# A nanobody interface with the enamine deaminase RidA

The target was the enamine deaminase RidA from Actinomycetota.

Target sequence: MGERQIVEVEGLAPPGTSYSHGVVGDGRFLYVAGQVGLGSDRVLIGDDAESQARQAFANVRAVLAGAGCDFSSVVKLTTYLTDRADYPAVAKARADFITAPFPASTAIVVAGLPDPRYLVEIDAVAVVPR

Starting nanobody, numbered sequentially like the target: QVQLQESGGGLVQAGGSLRLSCAKSGRSTGPDGMGWFRQAPGKEREFVAAISWYTERTNYADSVKGRFTILRDKGMNTAYLQMNSLEPEDTAVYYCAAIYFDYFDDEEEYFWGQGTQVTVSS

Predicted structure:
């Protein structure tokens, strides 16, 4: 099982509710390709950000499971949004999959994703058990 | 310290139109969104329409789709609700809301106007 260490930083404001400032990983790295709200049949799940985010997180979970791990192995999470107003819905979905101790995290509002129906995309880096 | 000044309510006959305005002040940063909710006597407050402040993406309750249009003027810090084809069932106090997200703490913060009465007579 890969090991994560949360970095504590005295000279920085405490991290927010759902991320760590830094995470040191020990093991082999798994890079999870960006996941969107497509089901296994490549049908888009819902037309709202919460439904798409929940499916995208479920897809990340499936990739992690294929490597023998889960979200507790994730060191870095990156979230892409097309509208900042969707962030609360995405954060709500995220909370069902990720609990403390949290990965390092970045969320970015982008001009668009490759298909205009995609509202959210999520990728991750994890440490895989030896 | 967000303050919302609502205007444009009143009495109108069924089939008529009204335009509500909501001017935001008290914070220099724009909201994440603005919208309207309404509350008829004896009922819970219900969503009417919202606009994402930076992208102008809109959402409407099914009961008002095709009849109501939400717009915003970023320079005036003002949202507008154009209400057409009004029905007696649209009678309510309409509340403007400004929505800010605290991305650090993952919390929504709503600021509400005092409400403006819309009355649609048959």
């Amino acid at each position: 099982m890969g090991e994560r260490q949360i970095v504590e930083v005295e000279g920085l404001a405490p991290p927010g509710t759902s991320y760590s400032h830094g995470v040191v990983g020990d093991g082999r790295f798994l890079y999870v390709a960006g996941q969107v709200g497509l089901g296994s049949d490549r049908v888009l799940i819902g037309d709202d950000a919460e439904s798409q985010a929940r499916q995208a997180f479920a897809n990340v979970r499936a990739v992690l499971a294929g490597a023998g791990c889960d979200f507790s192995s994730v060191v870095k999470l990156t979230t892409y949004l097309t509208d900042r107003a969707d962030y609360p819905a995405v954060a709500k979905a995220r909370a069902d999959f990720i609990t403390a101790p949290f990965p390092a995290s970045t969320a970015i509002v982008v001009a668009g994703l490759p298909d205009p129906r995609y509202l959210v995309e999520i990728d991750a880096v994890a440490v895989v058990p030896r | 310290q967000v303050q919302l000044q609502e205007s444009g309510g009143g009495l109108v006959q069924a089939g008529g139109s009204l335009r509500l305005s909501c001017a935001k002040s008290g914070r220099s940063t724009g909201p994440d969104g603005m919208g309207w909710f309404r509350q008829a006597p004896g009922k819970e407050r219900e969503f009417v329409a919202a606009i994402s402040w930076y992208t102008e993406r809109t959402n409407y309750a099914d009961s008002v789709k095709g009849r109501f249009t939400i717009l915003r003027d970023k320079g005036m810090n003002t949202a507008y609700l154009q209400m057409n084809s009004l029905e007696p069932e649209d009678t309510a106090v309409y509340y403007c809301a400004a929505i800010y997200f605290d991305y650090f703490d993952d919390e929504e913060e709503y600021f509400w106007g005092q409400g403006t009465q819309v009355t649609v007579s048959s």

Every structure and outcome described here reflects a computational prediction of the interface, and none was measured in a laboratory.

## The surface around target D83 and R84

The first variant, S52T+R57G, altered the binder's CDR2, where S52 hydrogen-bonded to target D83, and R57 lay against D83 and formed salt bridges with D83 and D86. Predicted affinity fell sharply, and the starting design remained the parent sequence. No reliable binding mode emerged. Glycine removed the positive charge facing the acidic pair, a plausible cause, although the added branch at position 52 could also have contributed.

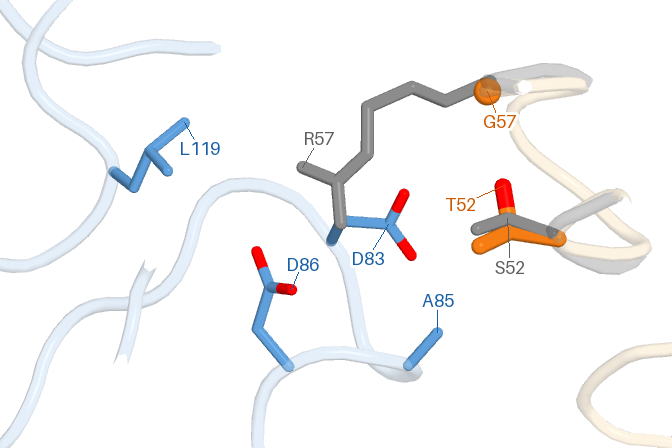
R57G and S52T, overlaid on the parent's pose near target D83, A85 and D86, with old side chains in gray, new ones in orange and target residues in blue. The close-ups each come from a single predicted structure, whose polar contacts are dashed; the text goes by what most predictions agree on, which may be fewer bonds.

D32R+F101A+F104H changed both CDR1 and CDR3. Binder D32 had formed a salt bridge with target R84, F101 had rested on P88, and F104 had covered P15 and G16 while pairing its backbone with that of T17. The variant came out far behind in the prediction and could not be placed with confidence. Arginine may have been repelled by R84, and alanine and histidine offered less nonpolar surface, but these effects could not be separated.

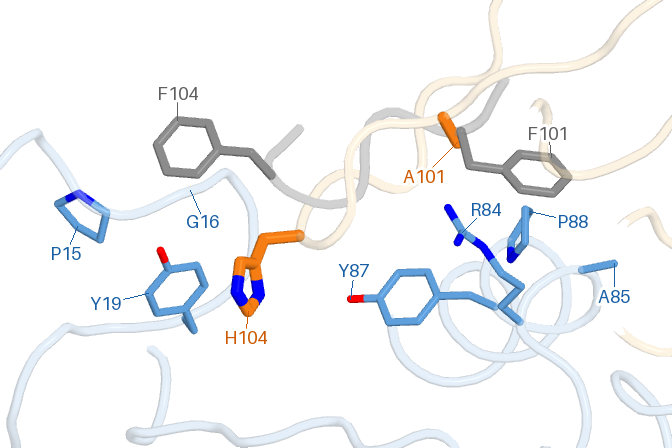
F104H and F101A, overlaid on the parent's pose near target P15, G16, Y87 and P88.

R57L replaced only the binder arginine that bridged target D83 and D86. It was predicted to be strongly deleterious, leaving the pose uncertain. Leucine retained hydrophobic bulk but offered neither charge nor hydrogen bonds, which suggested that this acidic patch needed a polar partner, preferably a positive one.

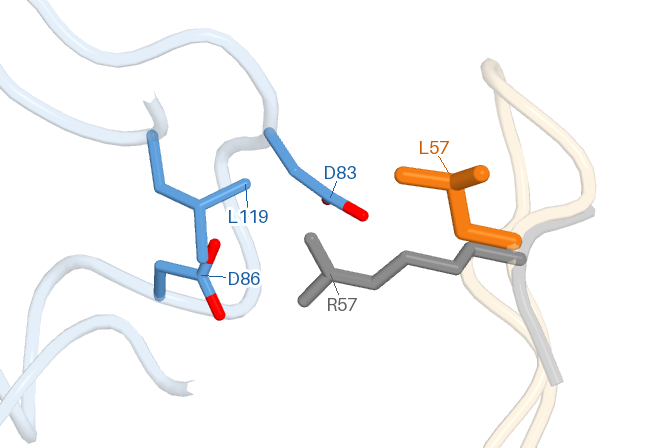
R57L beside target D83, D86 and L119.

## Contacts with target P15 and P88

F104E+E108W exchanged aromatic and acidic character at two CDR3 positions. Binder F104 had packed against target P15 and G16, and E108 against P88. The pair was expected to reduce affinity greatly, and no dependable complex was obtained. A carboxylate would be a poor cover for a proline and a glycine, while tryptophan may have been too bulky beside P88. Either could have been responsible.

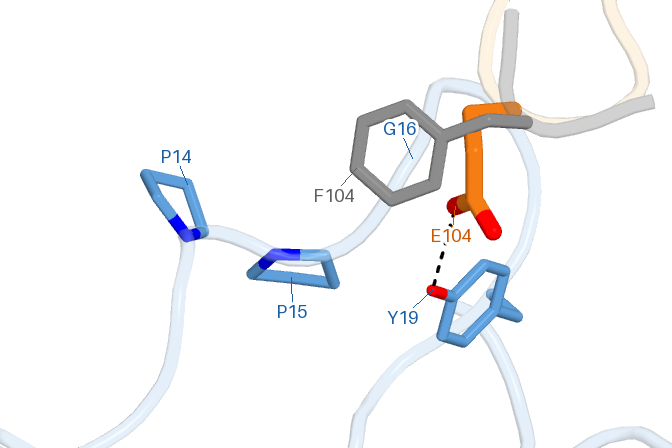
F104E near target P14, P15, G16 and Y19.

E108N made a smaller change to the binder glutamate that touched target P88. This variant came out behind in the prediction, again without a well-defined pose. Asparagine is shorter and uncharged, so lost reach or altered electrostatics may have mattered, but the original packing contact alone did not explain the result.

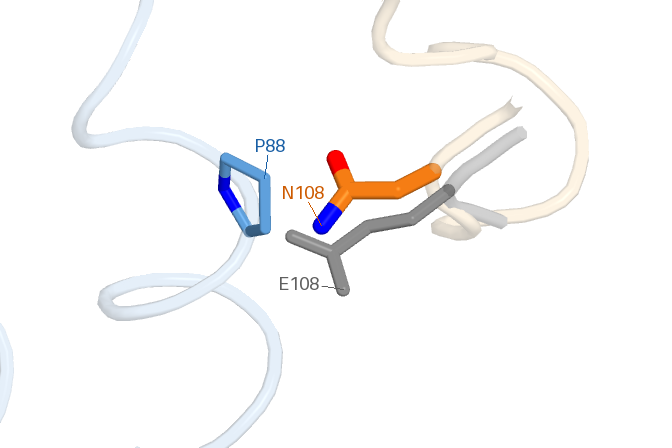
E108N next to target P88.

In S52K+F101S, the binder's hydrogen-bond partner for target D83 became lysine, and the ring resting on P88 became serine. Predicted affinity dropped steeply, and the nanobody found no convincing orientation. Although lysine complemented D83 in charge, it may not have fitted a space occupied by serine. Loss of the F101 ring was an equally reasonable explanation.

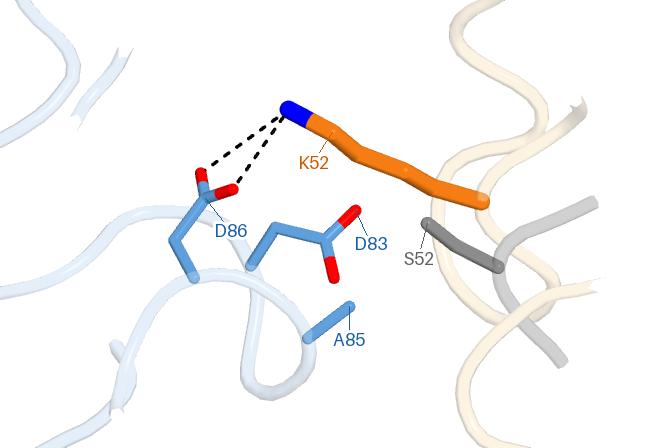
S52K near target D83, A85 and D86.

## The tyrosines facing target R84 and Y87

Y54F+Y103R modified both binder tyrosines near the start of the target helix. Y54 in CDR2 had leaned on target R84, while Y103 in CDR3 had hydrogen-bonded to the R84 backbone and packed against Y87. The combination was predicted to be highly deleterious, and its pose was unresolved. Y54F removed only a hydroxyl, so the likelier cause was the positive charge introduced near R84 by Y103R, though neither mutation was tested alone.

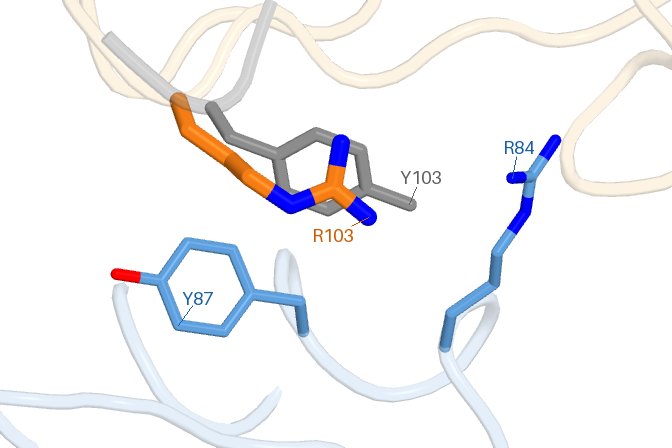
Y103R beside target R84 and Y87.

Y103F+E108W removed the binder hydroxyl near the target R84 backbone and put a large ring in place of the glutamate on P88. In the prediction it finished far behind the parent sequence, with no trustworthy pose. Both tryptophan variants at position 108 had now fared badly, but each carried a second mutation.

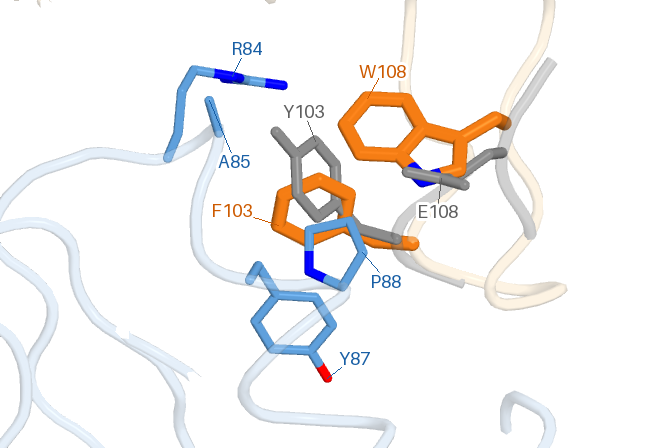
Y103F and E108W around target R84, A85, Y87 and P88.

Y103F was then examined alone, at the binder position that contacted target Y87 and the R84 backbone. It was predicted to be neutral and was not carried forward. Phenylalanine lost the hydrogen bond but packed against both R84 and Y87. The hydroxyl therefore appeared dispensable, which pointed to E108W as the main liability in the preceding variant.

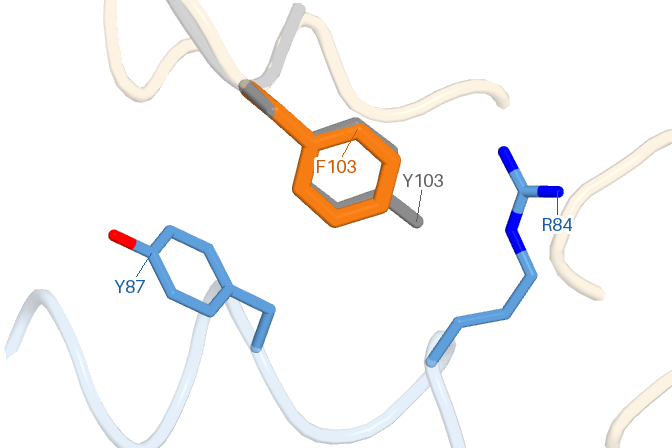
Y103F with target R84 and Y87.

## From target D83 to the T17 loop

R57D+D105A reversed the binder charge facing target D83 and D86 and shortened CDR3 residue D105, which had made a backbone hydrogen bond to T17. A large loss of affinity was predicted, and no settled binding mode remained. An aspartate facing two others would be expected to repel them, in keeping with the earlier losses at position 57. The effect of D105A could not be distinguished.

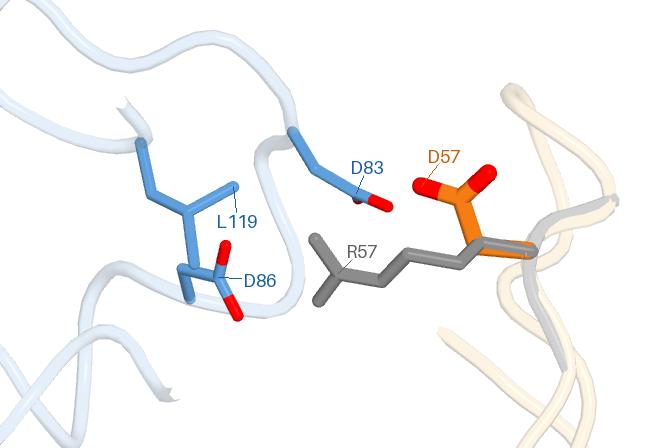
R57D, overlaid on the parent's pose near target D83, D86 and L119.

T55N+R57S+F104Y involved binder T55, which hydrogen-bonded to and lay against target D83, the salt-bridging R57, and F104 on the P15–T17 loop. Predicted affinity fell, and the placement was again uncertain. Loss of the arginine was a likely contributor. The decline was less severe than in the other R57 variants, for reasons the contacts did not reveal.

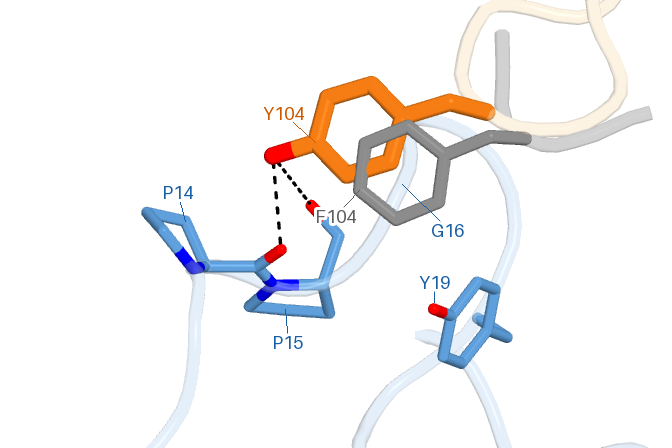
F104Y near target P14, P15, G16 and Y19.

Y54N+D105S substituted smaller polar residues for the binder ring on target R84 and the aspartate whose backbone bonded to T17. The prediction put it level with the parent sequence, which was retained. N54 only grazed R84, and S105 made little contact with T17. Since both contacts weakened without apparent cost, neither original side chain seemed essential.

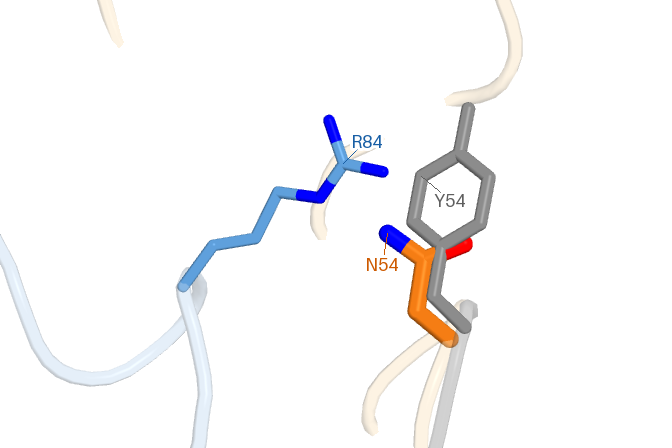
Y54N next to target R84.

D105T+D106E changed neighbouring CDR3 aspartates. Binder D105 had supplied the backbone hydrogen bond to target T17, and D106 had hydrogen-bonded to S18 and touched A91. The pair was predicted to be beneficial and became the parent sequence. T105 kept the T17 bond, and E106 kept the S18 bond while gaining a salt bridge with target R94. The A91 contact was lost, as was the packing of binder F104 on G16. The extra methylene of glutamate probably brought R94 within reach, although a contribution from D105T could not be excluded.

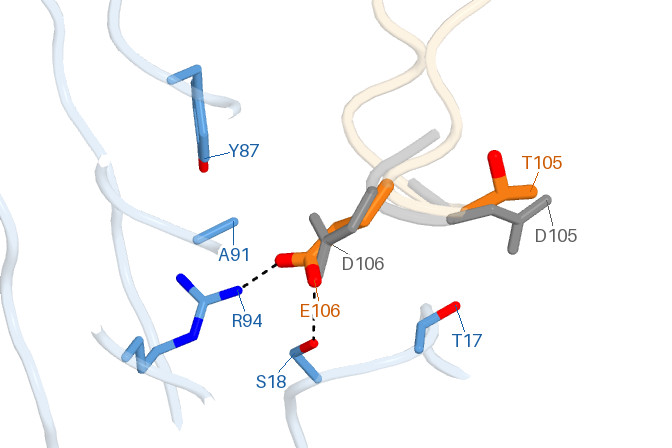
D106E and D105T among target T17, S18, Y87, A91 and R94.

## The target helix from R84 to P88

D32L replaced the CDR1 aspartate that formed a salt bridge with target R84. Predicted affinity rose, and the mutation was carried forward. Binder L32 packed against R84, A85 and P88. Alanine, proline and the aliphatic part of arginine together offer a nonpolar surface, and covering it was apparently worth more than the ion pair. A salt bridge must repay the cost of stripping water from its charges, so it need not be the best use of a position.

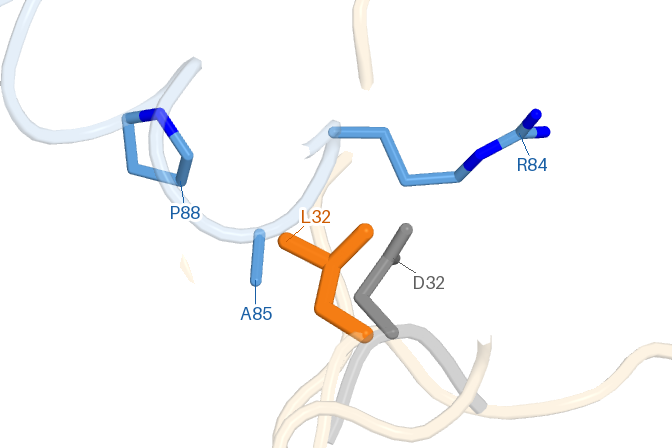
D32L against target R84, A85 and P88.

G30D+G33R+Y54D added side chains to two CDR1 glycines that had no persistent target contacts, and replaced the binder tyrosine lying on target R84. The combination was expected to enhance affinity and became the new parent sequence. Binder D54 maintained contact with R84 and formed a salt bridge with it, despite sitting near the like charge of target D83. R33 packed on target A85 and hydrogen-bonded to its backbone, whereas D30 merely brushed R84. The backbone of binder P31 also gained a hydrogen bond to R84. Position 54 may thus have restored the charge pairing given up at position 32, but no single mutation could be credited.

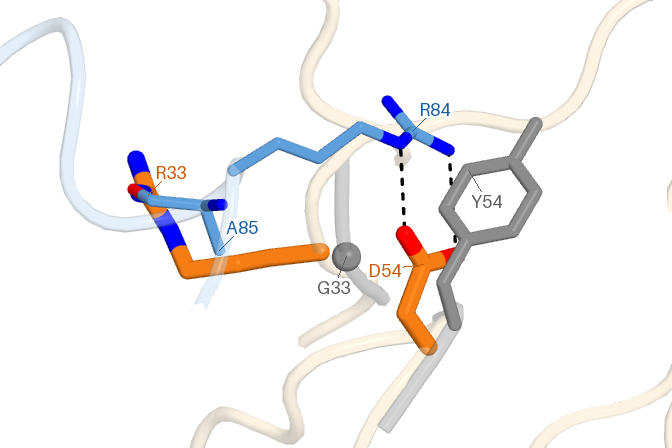
Y54D and G33R beside target R84 and A85.

P31G removed the ring of the CDR1 proline whose backbone hydrogen-bonded to target R84. The variant came out far behind in the prediction and was discarded. G31 scarcely reached R84, and the adjacent L32 lost its packing on R84, A85 and P88. Contacts gained between binder R57 and target L119, and between the T105 backbone and target T17, did not compensate. Proline restricts the backbone whereas glycine frees it, so P31 had probably held CDR1 in a shape that presented L32 to the helix.

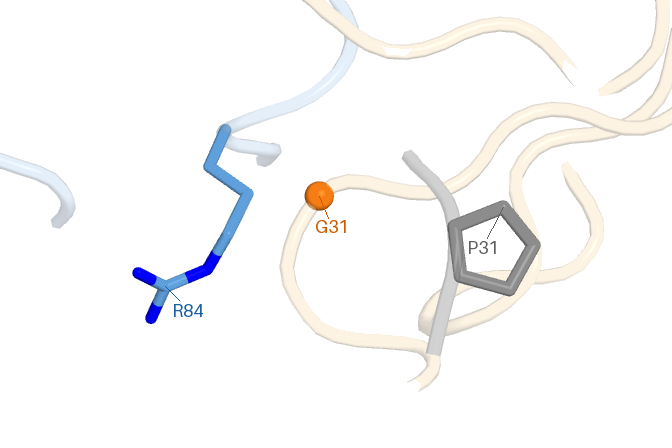
P31G near target R84, with the parent overlaid on the variant's pose.

Y103V replaced the binder tyrosine that, in this parent sequence, packed only against target Y87. Predicted affinity was essentially unchanged, and tyrosine was kept. Valine still touched Y87. Together with Y103F, this suggested that the position needed only a modest nonpolar contact.

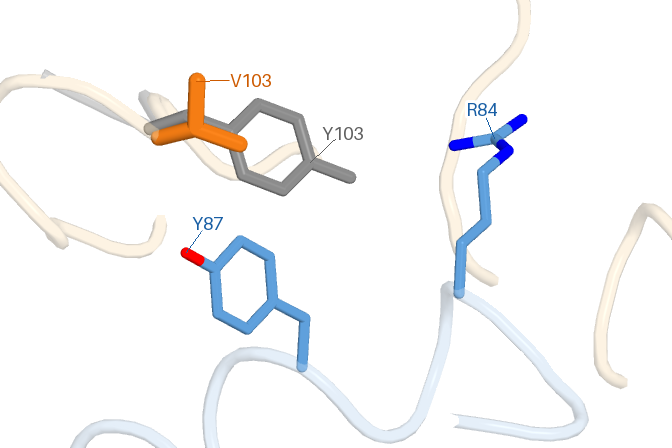
Y103V near target R84 and Y87.

## The complete interface

The best design carried G30D+D32L+G33R+Y54D+D105T+D106E. It came out far ahead of the starting nanobody in the prediction, and its interface was modelled with confidence.

Final sequence: QVQLQESGGGLVQAGGSLRLSCAKSGRSTDPLRMGWFRQAPGKEREFVAAISWDTERTNYADSVKGRFTILRDKGMNTAYLQMNSLEPEDTAVYYCAAIYFDYFTEEEEYFWGQGTQVTVSS

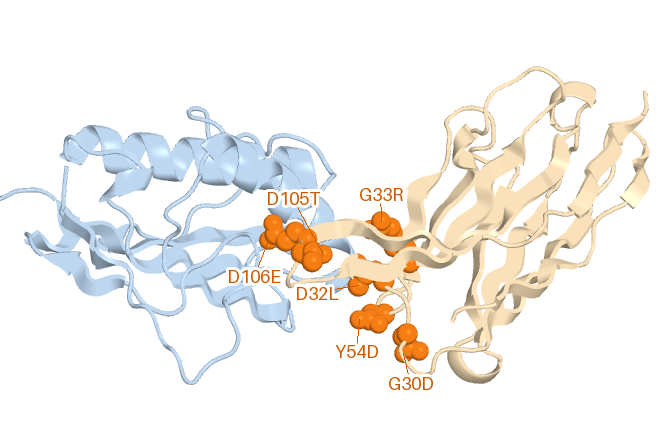
The final complex, with the target in pale blue, the binder in pale orange and the side chains that differ from the start as orange spheres.

## What the RidA surface asks of a binder

The predictions favored a positive residue facing target D83 and D86. Binder R57 filled that role, with the small hydroxyl side chains of S52 and T55 bonding to D83, and every variant lacking the arginine lost predicted affinity.

Along the target helix, they favored a nonpolar side chain over R84, A85 and P88, supplied by binder L32 and apparently positioned by the rigid P31. An acid at binder position 54 paired with target R84, and R33 reached the A85 backbone, although these were favored only as part of a combination. The same qualification applied to E106, which was long enough to link target S18 and R94.

In the binder's CDR3, the preferred design retained F101 on target Y87 and P88, E108 on P88, and F104 on G16 with backbone bonding to T17. The phenylalanines were changed only alongside other residues, so their individual importance remained uncertain. Position 103 accepted tyrosine, phenylalanine or valine, and position 105 appeared to act mainly through its backbone.

The predictions disfavored removing the charge at binder position 57, glycine at 31, and asparagine or tryptophan at 108. With less certainty, they also argued against arginine at 32 or 103, close to target R84, and against small or polar replacements for F101 and F104.